Interviewer: The target is the bacterial CRISPR-associated protein Cas2: MAVYCISYDLKSDEYKNLIEAIKAYGLWWHQSESTWFIETTQTAKQILENLKVFLKSGDKLIIIQVKQHWCALGHTEKEYDWMKSRKF

The starting nanobody, numbered sequentially, is: EVQLVESGGGVVQPGGSLRLSCAASGFTISRYHLYWYRQAAGIERELIAAISRRGIILYVDSVKGRFTISRDNSENTMYLQMNSLRAEDTGLYYCARGEIDDDDDDDEHVGLLSWGQGTLVTVSS

Computed backbone of the complex, before any changes:
């Protein structure tokens, strides 16, 4: 298992399909407007290949594997509990 | 009450086919993201296929081209057609539903899953 941060910057308002594709990973955290975390057995390249079909010219997407040493501020207890429950 | 009941598992030879069903009650499947997971002995439960509420489909590489996820909203049932089965496909197969109904609710920040009981698939020669 691995945990990834997904961050995007879309030129259009047509992001519903990208969001649905991220949610298709099952275990996700919508941390802020354009920032998500997922837990999956896939590699960052596999995730990119799945998500890129929902991007258009000029859109940006980055996928970064994260480690267990994290901290955060301003989130709910449910959000913290989600991240604490991941397998890195 | 929300229930997911898997069926269609069994013993099959390599190269064979099985069709799994996930019958849902207590909710309307078209409103939720739906998932197939599998768990082989000594391995964590892994996502293998998903169909989002809006119909976006994801497969992991190990099943692409061999497995097909689908749903029948009129029967409130999701399916997994499994072809060209291999020994490594042996395991417990679970269907799952997202816990959060996708709404304009600002409290929807995390995705968690509700699980079925599992159906056993054994691929052996």
């Amino acid at each position: 298992m691995a945990v990834y941060c997904i961050s995007y910057d879309l030129k259009s308002d047509e992001y519903k399909n990208l969001i649905e594709a991220i949610k298709a990973y099952g275990l996700w955290w919508h941390q802020s407007e354009s920032t998500w975390f997922i837990e999956t057995t896939q590699t960052a390249k596999q995730i990119l290949e799945n998500l890129k079909v929902f991007l258009k010219s000029g859109d940006k997407l980055i996928i970064i594997q994260v480690k267990q040493h994290w901290c955060a501020l301003g989130h709910t207890e449910k959000e913290y509990d989600w991240m604490k429950s991941r397998k890195f | 009450e929300v229930q997911l009941v898997e069926s269609g598992g069994g013993v099959v030879q390599p190269g064979g086919s099985l069709r799994l069903s996930c019958a849902a009650s207590g909710f309307t499947i078209s409103r939720y993201h739906l998932y197939w997971y599998r768990q082989a002995a000594g391995i964590e439960r892994e996502l293998i296929a998903a169909i989002s509420r809006r119909g976006i489909i994801l497969y992991v590489d190990s099943v692409k081209g061999r497995f097909t996820i689908s749903r029948d909203n009129s029967e409130n049932t999701m399916y997994l057609q499994m072809n060209s089965l291999r020994a490594e496909d042996t395991g417990l197969y679970y269907c799952a539903r997202g816990e959060i109904d996708d709404d304009d609710d600002d409290d929807e920040h995390v995705g968690l899953l509700s699980w079925g009981q599992g159906t056993l698939v054994t691929v052996s020669s």

Designer: Every structure and outcome here comes from computation rather than laboratory measurement.

Interviewer: The first design is H33->A/V110->P. Binder H33 touches target K23, and V110 sits against target W29, K78, E79 and W82. What happens?

Designer: It ranks lower. Proline keeps valine's partners, but alanine loses K23, and binder H109 loses its backbone hydrogen bond to target H30. Proline may distort CDR3, though either replacement could be responsible.

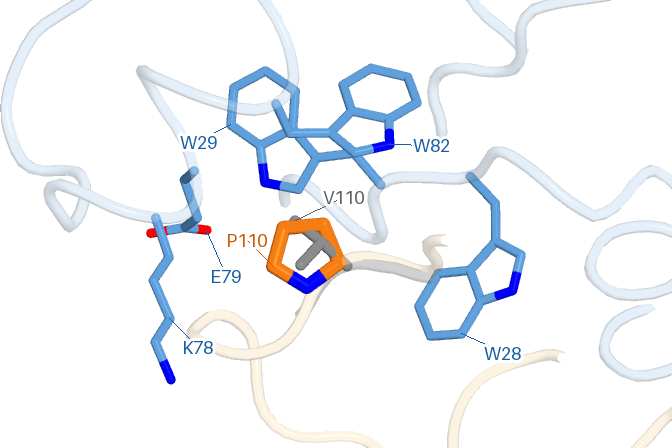
V110->P near target W29 and W82, with the old side chain gray, the new one orange and target residues blue. Dashes in these pictures mark polar contacts in a single prediction; the discussion ignores those that don't recur across predictions.

Interviewer: What about I56->W? This CDR2 isoleucine meets target N17, E20, A21 and F54.

Designer: Predicted binding is unchanged, so the starting design remains the baseline. Tryptophan covers target A21, A24 and F54, apparently just trading one contact for another.

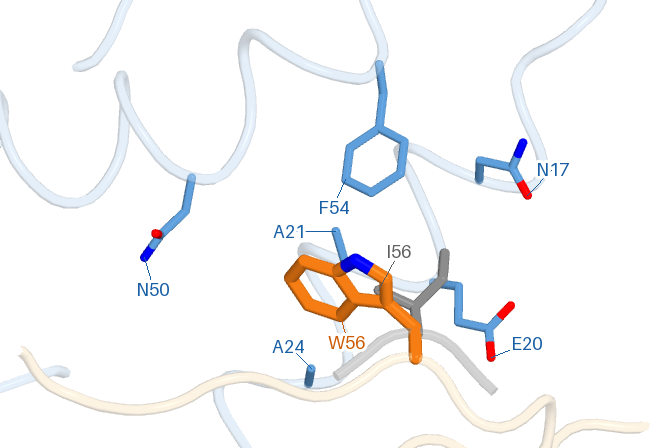
I56->W beside target A21, A24 and F54.

Interviewer: Next is R54->D/I56->V/E108->Y. Binder R54 touches target K16 and E20, I56 lies on the same helix, and E108 grazes target W28.

Designer: Predicted affinity decreases. Valine keeps isoleucine's partners, and tyrosine reaches target H30 through E33. Aspartate forms a salt bridge with K16 but sits near the negative E20, a possible cost.

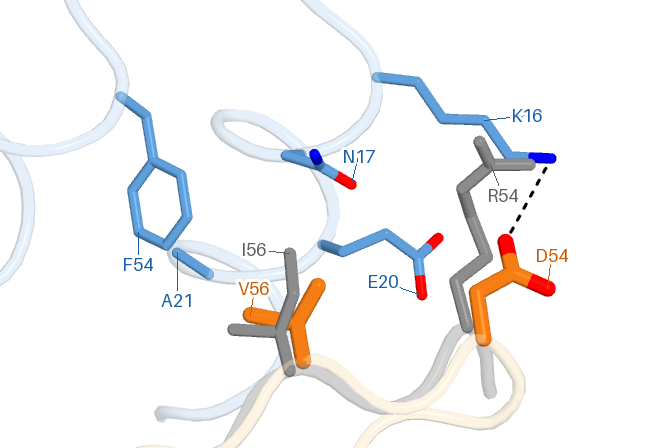
I56->V/R54->D with target K16, E20 and F54.

Interviewer: And I56->L alone, facing target N17, E20, A21 and F54?

Designer: It is predicted to be harmless, but isn't kept. Leucine retains all those partners except N17, so similar hydrophobic bulk seems to suffice.

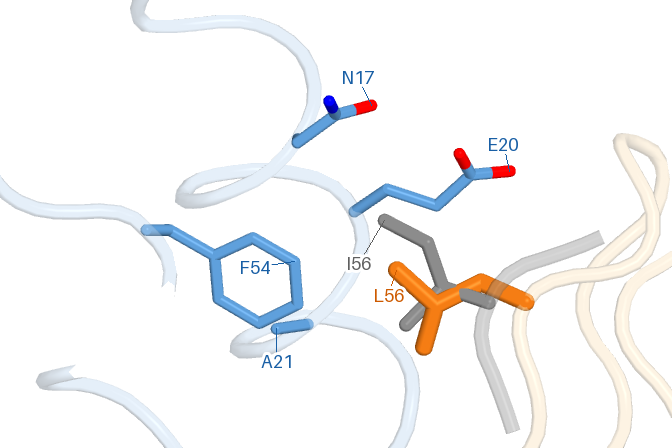
I56->L beside target E20, A21 and F54.

Interviewer: How does H109->E/V110->S fare? Binder H109 bonds to target H30's backbone and touches E79, while V110 meets target W29, K78, E79 and W82.

Designer: Predicted binding is much weaker. Glutamate keeps the backbone bond and adds a hydrogen bond to target T76, but brings negative charge beside E79. Serine loses K78 and E79. Repulsion and poorer packing may both contribute.

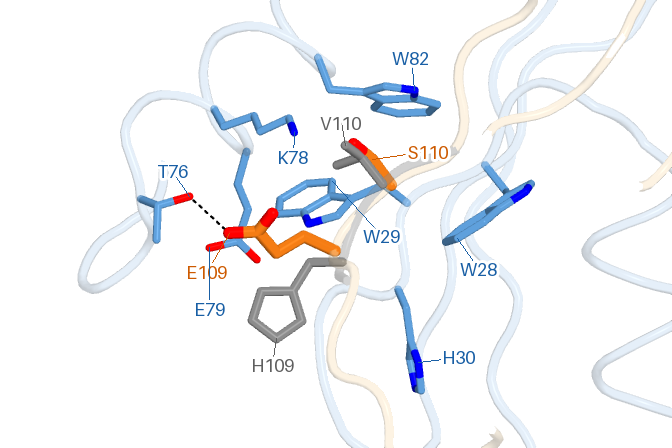
H109->E/V110->S among target H30, T76, E79 and W82.

Interviewer: What of I100->H, where the CDR3 isoleucine only brushes target K78?

Designer: This ranks higher and becomes the baseline. Histidine hydrogen-bonds to K78, and binder H33 gains contact with target E20. A ring nitrogen can accept a bond from lysine, which isoleucine cannot, and that plausibly explains the gain.

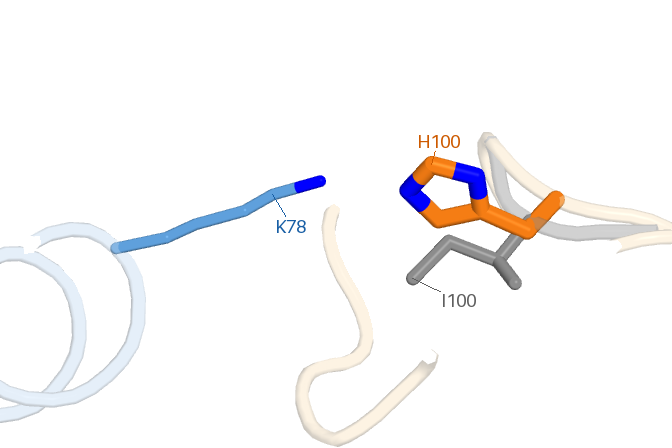
I100->H beside target K78.

Interviewer: Now E108->Y by itself, replacing a glutamate that skims target W28?

Designer: The ranking hardly moves, and the baseline stays. Tyrosine finds no lasting contact, so probably little is gained or lost.

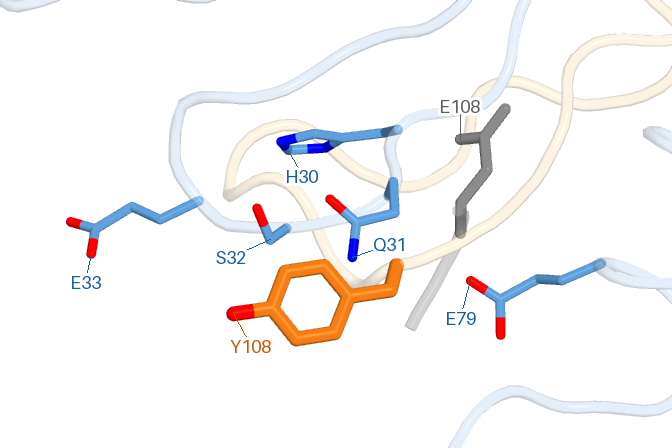
E108->Y near target H30, Q31 and S32, with the old binder laid onto the new pose.

Interviewer: Binder S52 hydrogen-bonds to target E20. What does S52->K do?

Designer: Predicted affinity decreases sharply. The binder has no reliable modelled placement, so there are no new contacts to interpret. Lysine's charge complements glutamate, but its length may not fit where serine does.

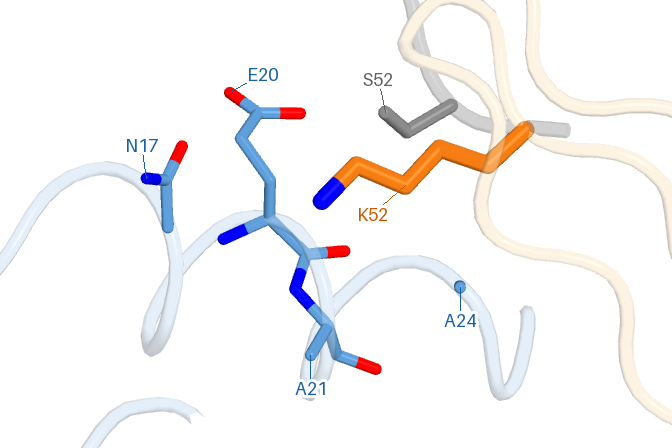
S52->K near target E20, A21 and A24.

Interviewer: Then comes R53->N/V110->N/G111->M. Binder R53 forms a salt bridge with target E20, V110 contacts the target's W29 and W82 patch, and G111's backbone bonds to target W28 and W82.

Designer: It ranks far lower. The salt bridge disappears, binder N110 takes over glycine's backbone bonds, and methionine lies against target D81 and W82. The bond from binder H109 to target H30 also goes, suggesting the loop slips out of register.

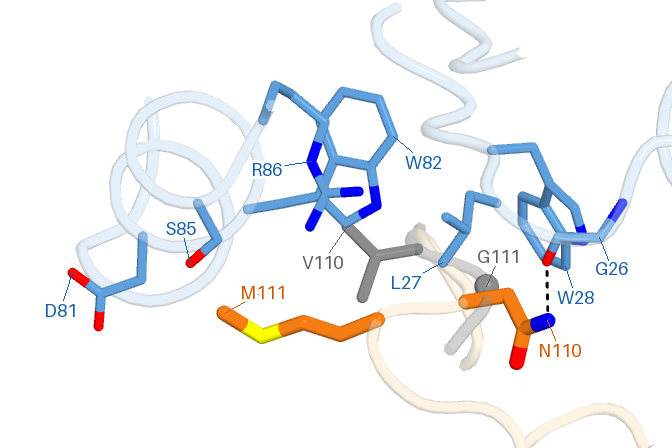
V110->N/G111->M with target W28, D81 and W82.

Interviewer: What about D107->L/H109->T? Binder D107 has no stable partner, while H109 meets target H30 and E79.

Designer: The pair is predicted to be very harmful. Leucine finds no partner, and threonine keeps the H30 backbone bond but loses E79. Binder G111 also loses its bond to target W82, so the loop may sit less snugly.

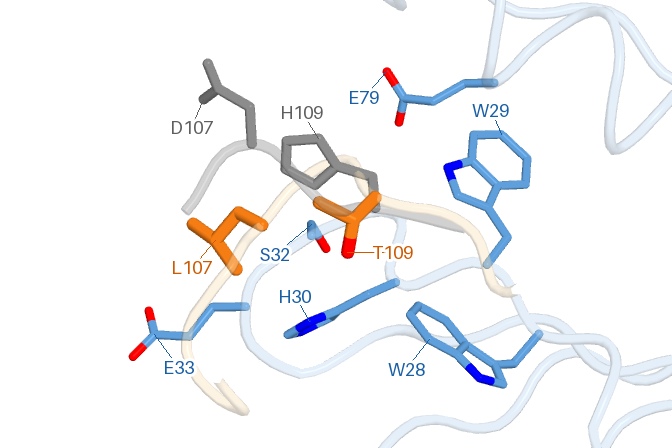
D107->L/H109->T near target W28, H30 and E79.

Interviewer: Next is H33->F/I56->F/E108->Y. Here H33 touches target E20 and K23, I56 touches target N17, A21 and F54, and E108 scarcely reaches target W28.

Designer: Predicted binding is stronger, and all three carry forward. F33 adds target A24, F56 covers target E20, A21 and F54, and Y108 meets target Q31 and S32. Binder Y37 also bonds to target Y25's backbone. The phenyl rings may cover the helices better, but no single replacement can take the credit.

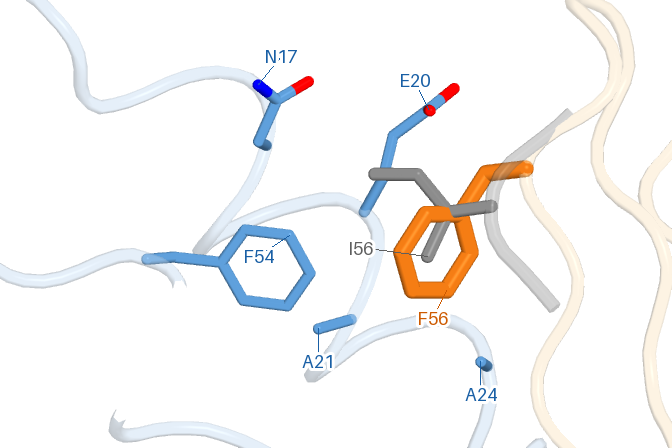
I56->F against target E20, A21 and F54.

Interviewer: And F56->I/H100->Y/L112->K? Binder F56 covers that helical patch, H100 bonds to target K78, and L112 rests on target W82.

Designer: That ranks lower. Isoleucine still covers the patch, but neither tyrosine nor lysine holds a contact. Losing the hydrogen bond and the hydrophobic contact with W82 is a plausible cause.

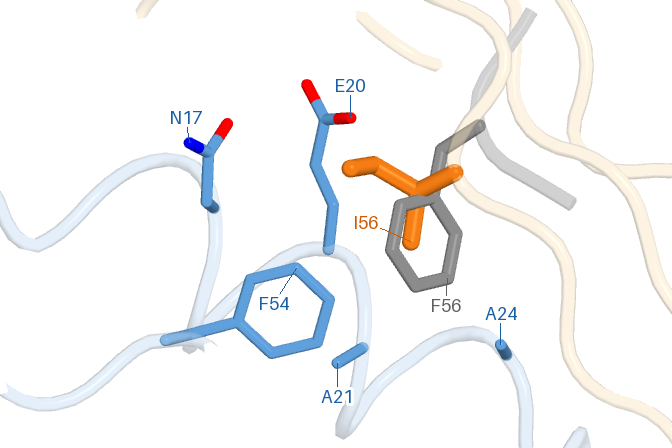
F56->I beside target N17, E20, A21 and F54.

Interviewer: How does D107->L/H109->T do on this baseline? D107 has no steady partner, and H109 touches target W28 and bonds to H30's backbone.

Designer: Predicted affinity increases, making this the baseline. Leucine now lies against target H30 and S32, and threonine keeps histidine's contacts. Binder H100 and D106 reach target W28, and D106 forms a salt bridge with target K23. The same pair ranks far lower on the earlier baseline, so the intervening aromatic replacements probably change how CDR3 settles.

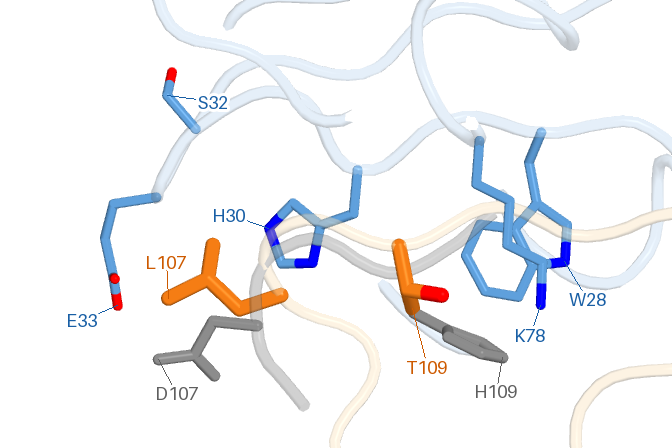
D107->L/H109->T with target W28, H30 and S32.

Interviewer: What happens with V110->M, where valine meets target W29, K78, E79 and W82?

Designer: Predicted binding is weaker. Methionine has the same partners, so those don't explain it. Binder T109 loses its packing against target W28, hinting that the longer side chain disturbs its neighbor.

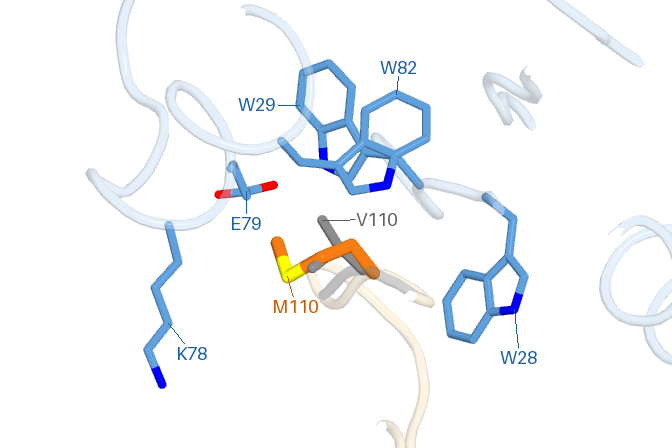
V110->M among target W29, K78, E79 and W82.

Interviewer: Consider F56->R/G111->L/L113->F. Binder F56 touches target E20, A21 and F54, G111 bonds to target W28 and W82, and L113 contacts target G26 and L27.

Designer: It ranks far lower, with no trustworthy bound arrangement. Charge on a largely hydrophobic patch or crowding in CDR3 could be responsible, but the effects can't be separated.

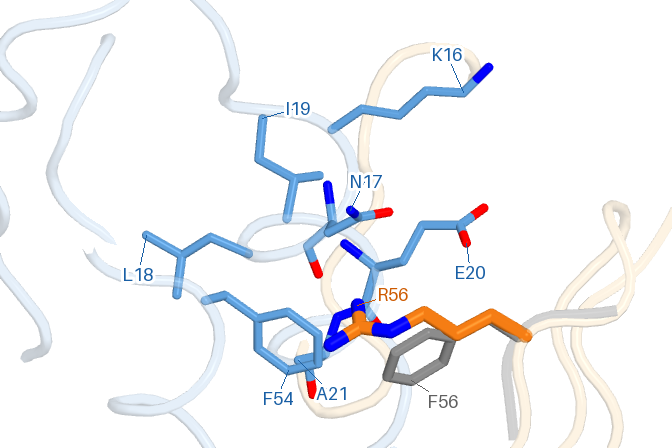
F56->R near target E20, A21 and F54, with the variant laid onto the earlier design's pose.

Interviewer: And F33->H/A50->M/T109->F? Binder F33 touches target E20, K23 and A24, A50 also meets A24, and T109 contacts target W28 and H30.

Designer: There is a large decrease in predicted affinity. Histidine keeps only K23, while the other two retain their partners. Lost coverage and added bulk in tight spaces are both possible reasons.

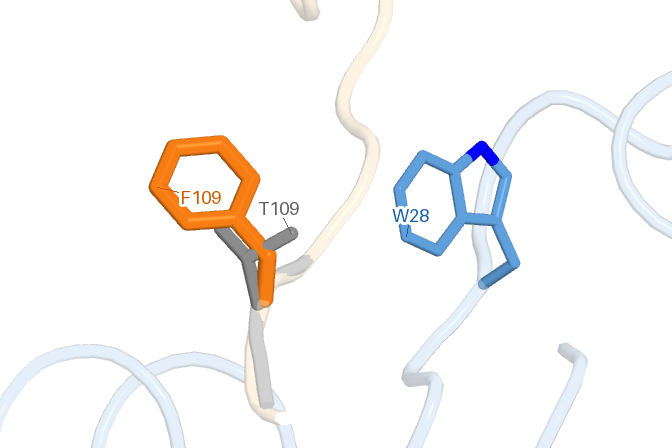
T109->F beside target W28.

Interviewer: What about R54->H? This binder arginine forms a salt bridge with target E20 but lies near the positive K16.

Designer: It ranks about level and isn't adopted. Histidine only grazes E20, so losing an attraction and a repulsion together may cancel out.

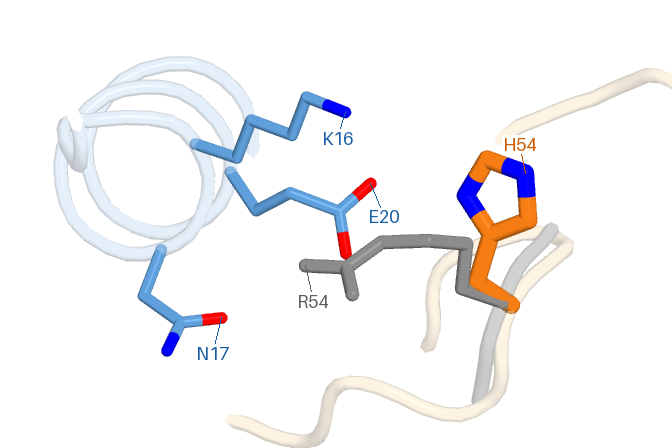
R54->H near target K16 and E20.

Interviewer: Next is F56->V/D103->Y/V110->S. Binder F56 sits on target E20, A21 and F54, D103 lacks a lasting contact, and V110 occupies the target's W29 and W82 patch.

Designer: The combination is predicted to be very harmful. V56 still meets the helices, and Y103 finds no partner. Serine leaves target W29, K78 and E79 to hydrogen-bond with W28 and W82, suggesting that a polar residue here shifts the loop.

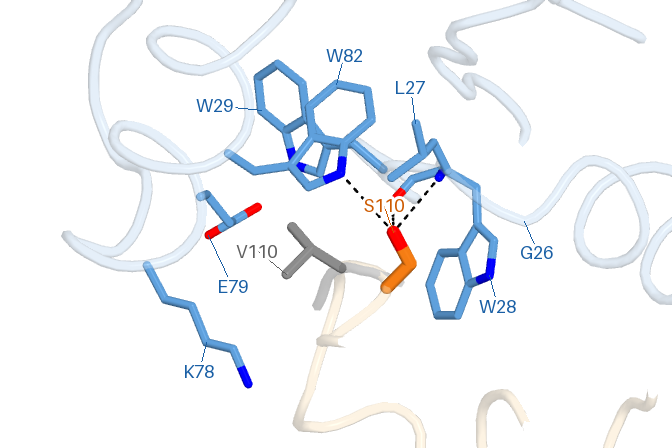
V110->S among target W28, W29 and W82.

Interviewer: And R54->S, replacing that arginine beside target K16 and E20?

Designer: Predicted binding is essentially unchanged, and the baseline stays. Serine hydrogen-bonds to E20 without putting charge near K16, apparently an even trade.

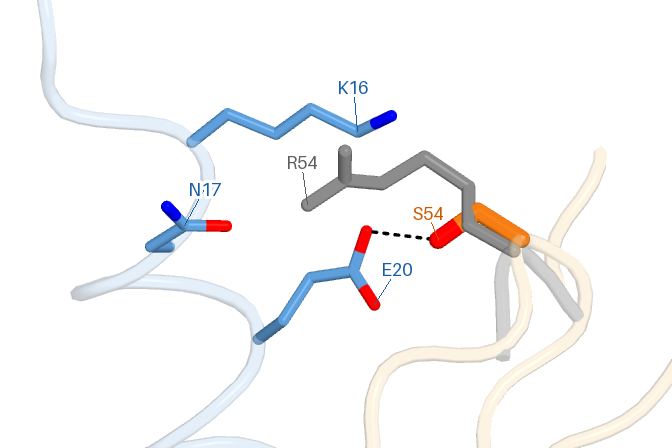
R54->S beside target K16 and E20.

Interviewer: Which design is best overall?

Designer: The one carrying H33->F/I56->F/I100->H/D107->L/E108->Y/H109->T, which ranks far higher than the start: EVQLVESGGGVVQPGGSLRLSCAASGFTISRYFLYWYRQAAGIERELIAAISRRGFILYVDSVKGRFTISRDNSENTMYLQMNSLRAEDTGLYYCARGEHDDDDDDLYTVGLLSWGQGTLVTVSS

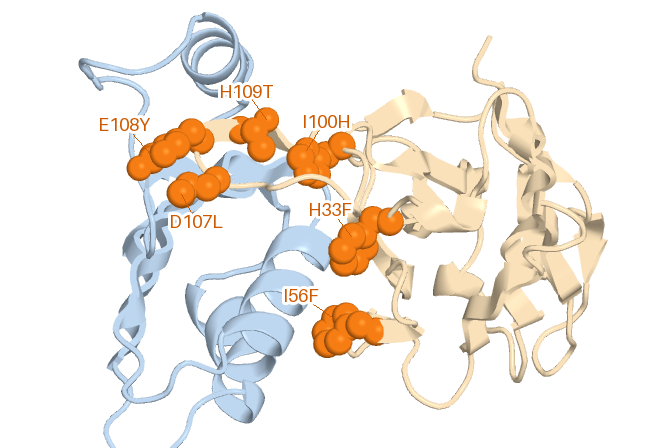
The final complex, with the target pale blue, the binder pale orange and side chains differing from the start as orange spheres.

Interviewer: So what does this target want from a binder?

Designer: Over the target's helical face, around E20, A21, A24 and F54, the predictions favor hydrophobic cover from binder F33 and F56, with small residues at 50 and 52. Binder position 56 also tolerates isoleucine, leucine or tryptophan in the starting design, and 54 accepts histidine or serine. Binder D102 and D106 supply negative charge for target K23.

Along the target's strand, they favor a CDR3 whose backbone pairs with W28 and H30, with compact, hydrophobic V110 against target W29 and W82, glycine at 111 and leucine at 112. Histidine at binder 100 is predicted to help on its own, whereas L107 with T109 ranks higher only once the aromatic replacements are present.

The predictions disfavor lysine at binder 52 and methionine at 110. Polar residues at 110 and bulk at 111 also look worth avoiding, though that evidence comes only from combined replacements.